# Mutating a minibinder against adenylate kinase

The target was adenylate kinase from Actinomycetes, possibly a single domain of it.

Target sequence: MRVSVVGSSGSGKSTVARRLAETLGVRYVELDAIHWRPGWVEEDPDVFADQVREATRGDAWVIDGNYQSKVGTLVWEPAELVVWVNPPRWRVMVQVTLRTLRRAAGREELWNGNREGWGGLRLWDPSDSVIRWAWDSYAPQVKRYEAAMADPRHSHLRFVRLRSRRDVERFLENAGVQDLDVEC

Starting binder: SPEAEARVARKMERVRERLAEAETDEERARLFALLDLLYYTEDDDTVPLWELFVEFAMDSPDYDDITDPKKLTFERFMRFMARHVRYAERAA

The two are predicted to dock like this:
């Protein structure tokens, strides 16, 4: 079984992808771990594409991410199933915001107890690209995946859209009996 | 990391134990909401912030404005989070 798992930052797609690979007993590959070299440097595009081709070899894998803007259809061509982890925007936004706050706290800016603690974070700064970027990218991503689900060029793919924890648990239960095509 | 995810799973198990022992519908609703939010969490160090969010967010008059897709805006979201961040600072 060859599965592509996709979703926005803050969607929980990596948790779902790892649990699916464990349930299916197949190889798990996280494309972010391949794409980003130490120091947050992007990998060479040709090297990255070759690593993605290698990751998609064989009959059994779960690949977390697809990087379509960088490698086109290298993941989806050999894939059989696309699992789209798509919780509501508010859930994604709360997760991204809390993660950002925790990282700022790790730099000790929150623990100093000054009047600029959490309120002094640049959450409200128009140039804070992480939270604003997450907000701005949500709807275009939904439109892209909805269009991909309807695109006849992807007729070899089955799509599963998971909108909630209940959807994820139901999906993983069906995967545990190796019947990913059965809908409840 | 796999280690951080395993620590989240252990914290979720403790939340399930609390849920089984809950005495009120309000407490059960909060613990259920916490499980839903933690299910996607990859970093165990955000769990205390999720606990504070559940405790304060569900009672906020703005909660319906951020959980209803028809009402949700970036300004409403940021105003809501800023309010709850201040409560978390004071509780810590």
């Amino acid at each position: 079984m060859r599965v592509s798992v996709v979703g926005s930052s803050g969607s929980g797609k990596s948790t779902v992808a790892r649990r699916l690979a464990e349930t299916l007993g197949v190889r798990y590959v996280e494309l972010d771990a391949i794409h980003w070299r130490p120091g947050w440097v992007e990998e060479d595009p040709d090297v990255f594409a070759d690593q993605v081709r290698e990751a998609t070899r064989g009959d059994a894998w779960v690949i977390d991410g697809n990087y379509q803007s960088k490698v086109g259809t290298l993941v989806w061509e050999p894939a059989e199933l696309v699992v789209w982890v798509n919780p509501p925007r508010w859930r994604v936004m709360v997760q991204v915001t809390l993660r950002t706050l925790r990282r700022a706290a790790g730099r000790e800016e929150l623990w100093n107890g000054n009047r600029e603690g959490w309120g002094g974070l640049r959450l409200w700064d128009p140039s804070d690209s992480v939270i604003r970027w997450a907000w701005d990218s949500y709807a275009p991503q939904v439109k892209r995946y909805e269009a991909a689900m309807a695109d006849p060029r992807h007729s070899h793919l089955r799509f599963v859209r998971l909108r909630s924890r209940r959807d994820v648990e139901r999906f993983l239960e069906n995967a545990g009996v190796q019947d990913l095509d059965v809908e409840c | 990391s796999p280690e951080a995810e395993a620590r989240v799973a252990r914290k979720m198990e403790r939340v399930r134990e609390r849920l089984a022992e809950a005495e009120t519908d309000e407490e059960r609703a909060r613990l259920f909401a916490l499980l839903d939010l933690l299910y996607y969490t990859e970093d165990d160090d955000t769990v205390p912030l999720w606990e504070l969010f559940v405790e304060f967010a569900m009672d906020s008059p703005d909660y319906d404005d951020i959980t209803d897709p028809k009402k949700l805006t970036f300004e409403r979201f940021m105003r809501f989070m800023a309010r709850h961040v201040r409560y978390a600072e004071r509780a810590a």

The structures and binding effects described here may be plausible, but all were computed and none was measured.

## 1. L72F+F74Y

Predicted binding was far weaker with L72F+F74Y, so the starting design remained the current lead. Binder Leu72, in a loop, had rested against target Arg89, Trp90 and Trp135, while Phe74 in helix 5 met target Ile131, Arg132 and Trp135. The variant could not be placed reliably on the target. A larger side chain at 72 or an added hydroxyl at 74 may have crowded this patch, but the two effects could not be separated.

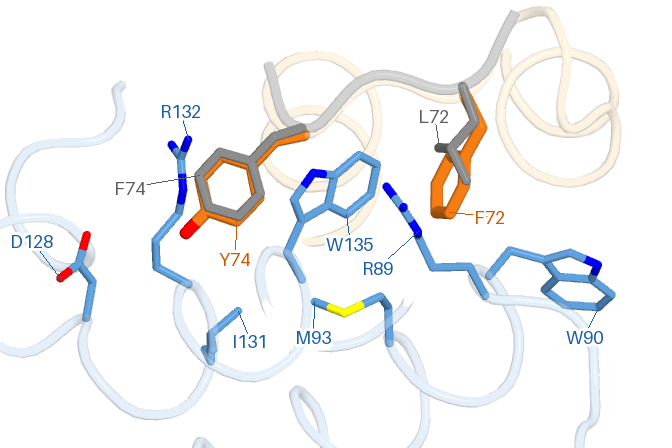
L72F+F74Y near target Arg89, Trp90, Ile131, Arg132 and Trp135, with old side chains gray, new ones orange and target residues blue. Here and below, any dashes link polar atoms that lie close in one sampled model; the description keeps to bonds found in a majority of the models.

## 2. D36V+M78F

D36V+M78F was computed to be strongly unfavorable and was dropped. Binder Asp36 in helix 2 had formed a salt bridge with target Arg165 and a backbone hydrogen bond to Arg91. Binder Met78 in helix 5 had touched target Trp124 and Ile131. Valine cannot pair with a positive charge, and phenylalanine adapts to its surroundings less readily than methionine. Either could have mattered, but there was no trustworthy model of the new complex to inspect.

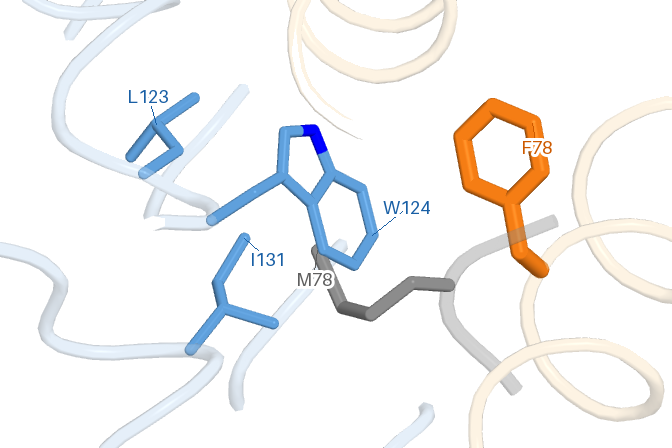
M78F with target Leu123, Trp124 and Ile131.

## 3. Y40E

Y40E left predicted affinity about the same and was not kept. Binder Tyr40 in helix 2 had lain against target Gly12, Arg91 and Arg165, with hydrogen bonds to Gln95 and the backbone of Ser164 and Arg165. Glutamate replaced all of these with a salt bridge to Arg91. The new charge pair plausibly made up for what the tyrosine had supplied.

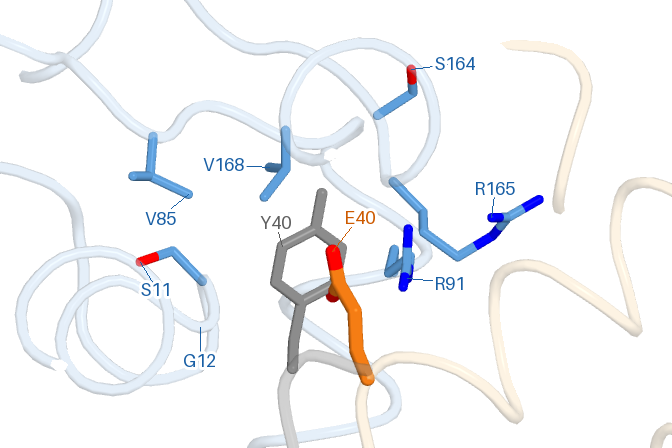
Y40E among target Gly12, Arg91, Ser164 and Arg165.

## 4. E5L

E5L was computed to be neutral, and the current lead stood. Neither glutamate nor leucine at this helix 1 position made lasting contact with the target. A few contacts appeared elsewhere, including one between binder Leu35 and target Arg165, without a net benefit.

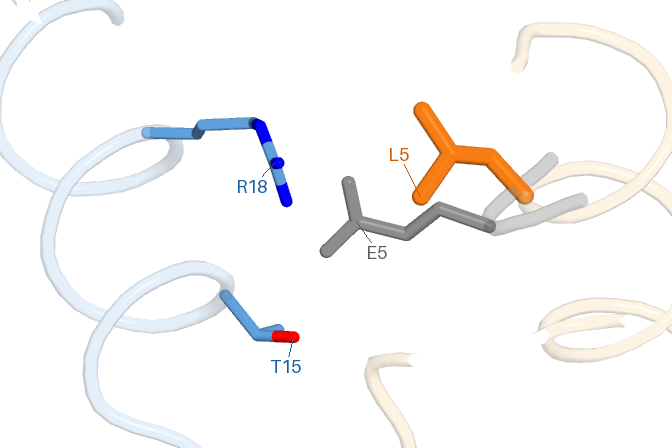
E5L with target Thr15 and Arg18.

## 5. W50L

W50L was predicted to stabilize the complex, and this variant became the current lead. Binder Trp50 in helix 3 had covered Val94, Gln95 and Leu98 on a target helix, whereas leucine reached only Leu98. Elsewhere, binder Met81 gained contact with target Trp124, while binder Tyr40 lost its hydrogen bond to target Arg165 and binder Leu49 left target Leu98.

These contacts alone do not explain the gain. One possibility is that tryptophan was too bulky here, and that a smaller hydrophobic residue let the helices settle together more comfortably.

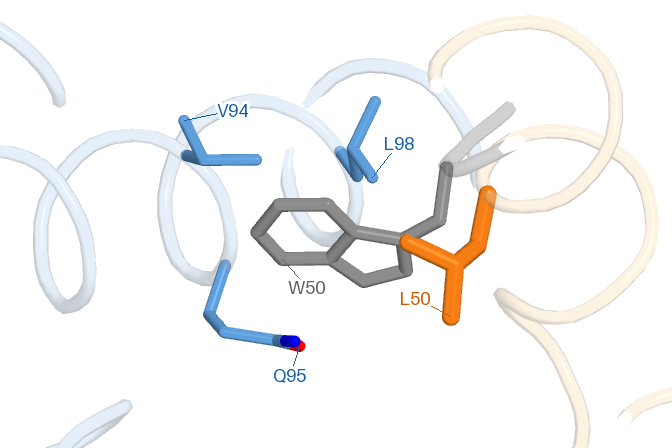
W50L facing target Val94, Gln95 and Leu98.

## 6. M81H

Predicted affinity was lower with M81H, so methionine stayed. Both residues at this helix 5 position touched target Thr97 and Trp124, suggesting that a rigid, polar ring suited that surface less well than a flexible, nonpolar chain. Changes elsewhere may have contributed: the salt bridge to target Arg99 passed from binder Asp43 to Glu42, and binder Asp45 lost its backbone hydrogen bond to target Arg102.

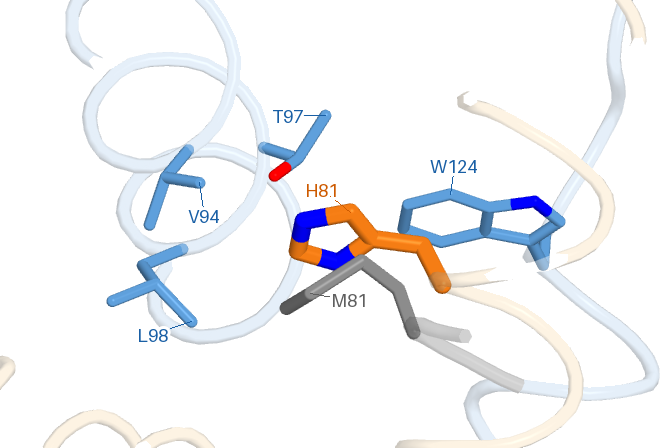
M81H with target Val94, Thr97, Leu98 and Trp124.

## 7. F32D+Y63F

F32D+Y63F gave stronger predicted binding, and both mutations joined W50L in the current lead. Binder Phe32 in helix 2 had made no persistent target contact, but aspartate formed a salt bridge with target Arg165, which binder Leu35 now touched too. In helix 4, binder residue 63 lay against target Trp90 with or without its hydroxyl. The new charge pair is the more obvious explanation, although neither mutation was tested alone.

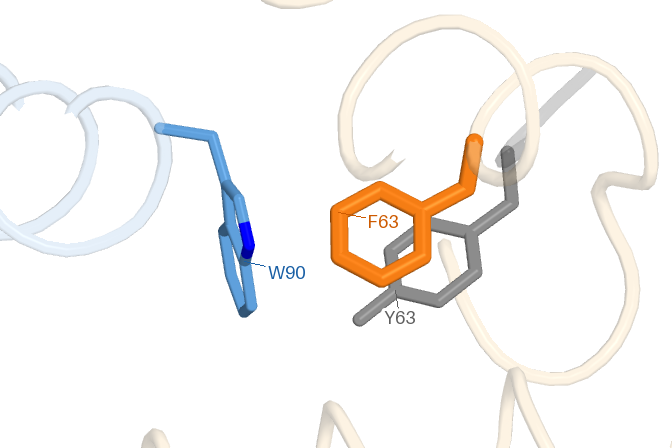
Y63F beside target Trp90.

## 8. F74I

With F74I, predicted binding was essentially unchanged, and Phe74 was retained. Isoleucine preserved the helix 5 contacts with target Arg132 and Trp135 but lost the one with Ile131. An aromatic ring was apparently dispensable here when another hydrophobic side chain took its place.

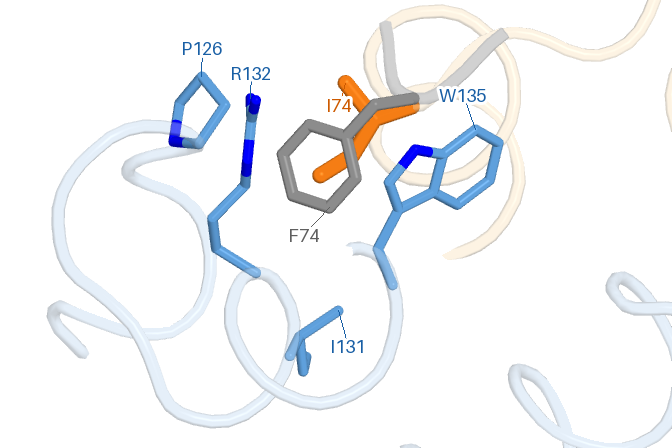
F74I near target Pro126, Ile131, Arg132 and Trp135.

## 9. F77Y

F77Y was predicted neither to stabilize nor to destabilize the complex and was set aside. Binder Phe77 in helix 5 had nestled against target Met93, Val94 and Thr97. Tyrosine touched target Met93 and Trp135, and hydrogen-bonded to Thr97 and the backbone of Met93 and Val94. A hydroxyl must give up bonds to water on entering an interface, so the new bonds may merely have repaid that cost.

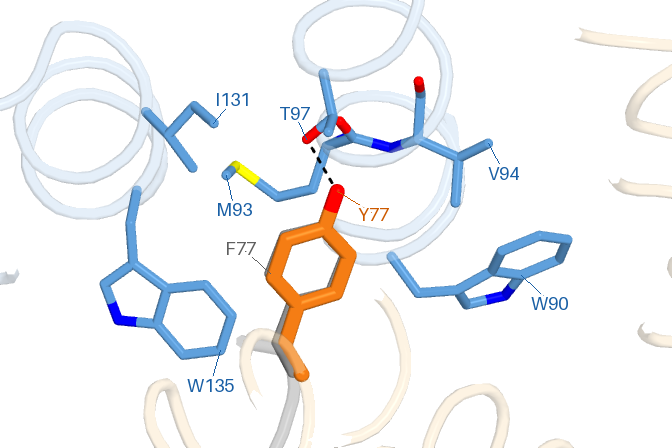
F77Y with target Met93, Val94, Thr97 and Trp135.

## 10. Y39N+L72E

Y39N+L72E was predicted to destabilize the complex severely and was rejected. Binder Tyr39 in helix 2 had hydrogen-bonded to target Arg19 and leaned on Arg19, Arg165 and Val168. Binder Leu72 had occupied the target patch around Trp90 and Trp135. Neither replacement held a consistent contact.

The binder also shifted, and its Asp32, Leu35 and Asp36 lost interactions with target Arg165. Binder Lys71 reached target Trp135 and Asp136 but came close to the like-charged Arg132. Losing nonpolar surface at two separate sites probably loosened the fit, though each mutation's share is unknown.

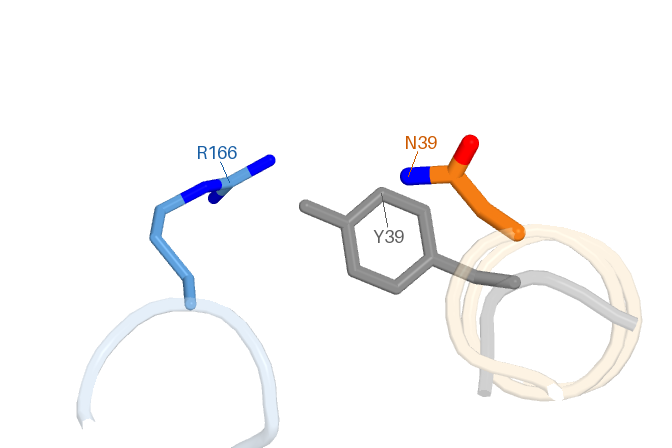
Y39N with target Arg166, the old binder overlaid on the new pose.

## 11. T67I

Predicted affinity held steady with T67I, which was not carried forward. Threonine and isoleucine at this helix 4 position both touched target Trp90, and binder Thr46 lost contact with target Leu98. The two side chains share a branched shape, and the more hydrophobic one offered no evident advantage.

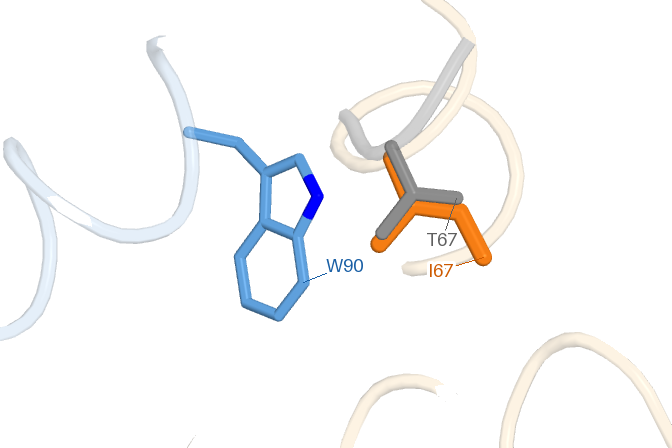
T67I beside target Trp90.

## 12. Y40F

Y40F was computed to be favorable and entered the current lead. Binder Tyr40 had by then sat among target Gly12, Val16, Arg91, Ser164, Arg165 and Val168, hydrogen-bonding to the Ser164 backbone. Phenylalanine gave up that bond, kept those neighbors and added target Val85. Binder Asp32 also gained a backbone hydrogen bond to target Arg165, and binder Asp36 settled against target Arg91 and Ser164.

Removing the hydroxyl may have let the ring fit this valine-lined pocket better. The neutral Y40E result, although obtained on the starting design, likewise suggested that tyrosine's hydrogen bonds were replaceable.

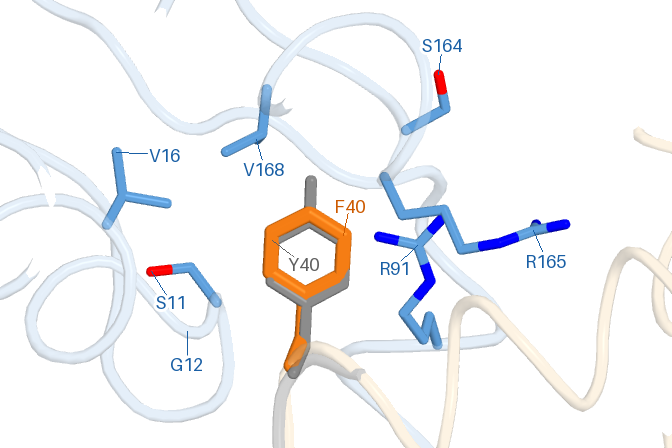
Y40F among target Gly12, Val16, Arg91, Ser164, Arg165 and Val168.

## 13. I66Y+E89F

I66Y+E89F made no appreciable difference to predicted binding, and neither mutation was kept. Binder residue 66 in helix 4 only grazed target Trp90 in either form. Binder Glu89 in helix 5 had contacted target Trp111, Gly117 and Trp118 and hydrogen-bonded to the Trp118 backbone, whereas phenylalanine met only Trp111. Either the lost contacts mattered little or opposing effects canceled.

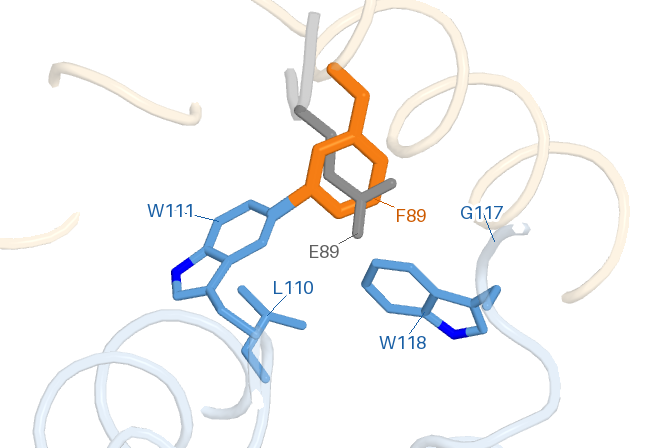
E89F near target Leu110, Trp111, Gly117 and Trp118.

## 14. A33E+F53L

The computed effect of A33E+F53L was negligible, leaving the current lead in place. Binder residue 33 in helix 2 touched target Trp90 as either alanine or glutamate, and the added charge found no salt bridge. In helix 3, binder Phe53 had rested on target Val94, while leucine only brushed Val94 and Leu98. That looser contact seemed tolerable, at least in this pairing.

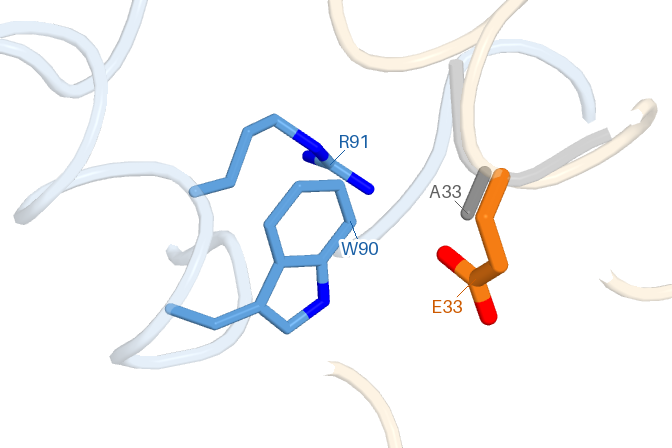
A33E with target Trp90 and Arg91.

## 15. D45E

D45E gave similar predicted affinity and was not adopted. Binder Asp45 in helix 3 had touched target Arg102 and made a backbone hydrogen bond to it. The longer glutamate kept both interactions and added a salt bridge with target Arg103. Competition from water and the cost of ordering a flexible side chain may have offset that gain.

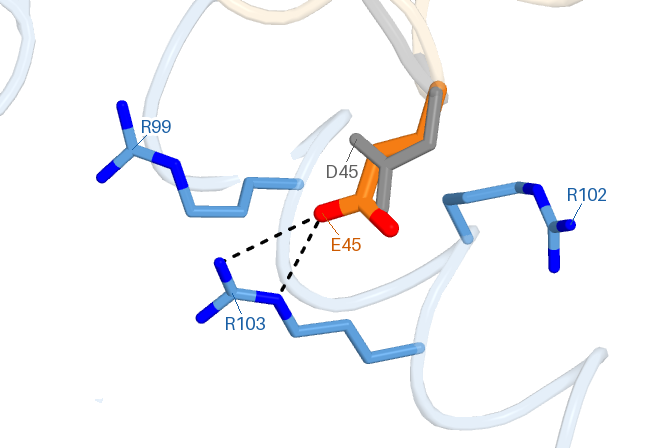
D45E near target Arg99, Arg102 and Arg103.

## The best design and what the target favors

The best design carried F32D+Y40F+W50L+Y63F. Its predicted binding was far stronger than that of the starting design, and its interface was modelled with confidence.

Final binder: SPEAEARVARKMERVRERLAEAETDEERARLDALLDLLYFTEDDDTVPLLELFVEFAMDSPDFDDITDPKKLTFERFMRFMARHVRYAERAA

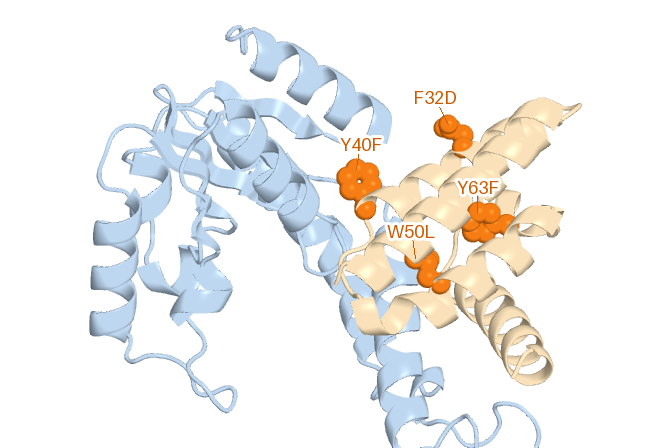
The whole final complex, with the target pale blue, the binder pale orange and side chains that differ from the start as orange spheres.

On binder helix 2, the predictions favor acidic and aromatic residues together. In the final model, Asp32 and Asp36 paired with the target's cluster of Arg91, Arg165 and Arg166, binder Tyr39 bonded to target Arg19 and Glu169, and binder Phe40 filled the pocket by target Val16, Val85 and Val168. Of these positions, only 40 was tested alone.

Along the target surface formed by Trp90, Val94, Thr97, Leu98, Trp124 and Trp135, the predictions favor nonpolar side chains of suitable size: binder Leu50 and Met81, accompanied by Phe63, Leu72 and Met78. Position 74 accepted phenylalanine or isoleucine, and 77 accepted phenylalanine or tyrosine.

The predictions argue against tryptophan at 50, histidine at 81 and especially the pairs L72F+F74Y, D36V+M78F and Y39N+L72E. Extra polar bonds at 45 and 77 brought no computed gain, so a new interaction should be weighed against its cost in fit and solvation.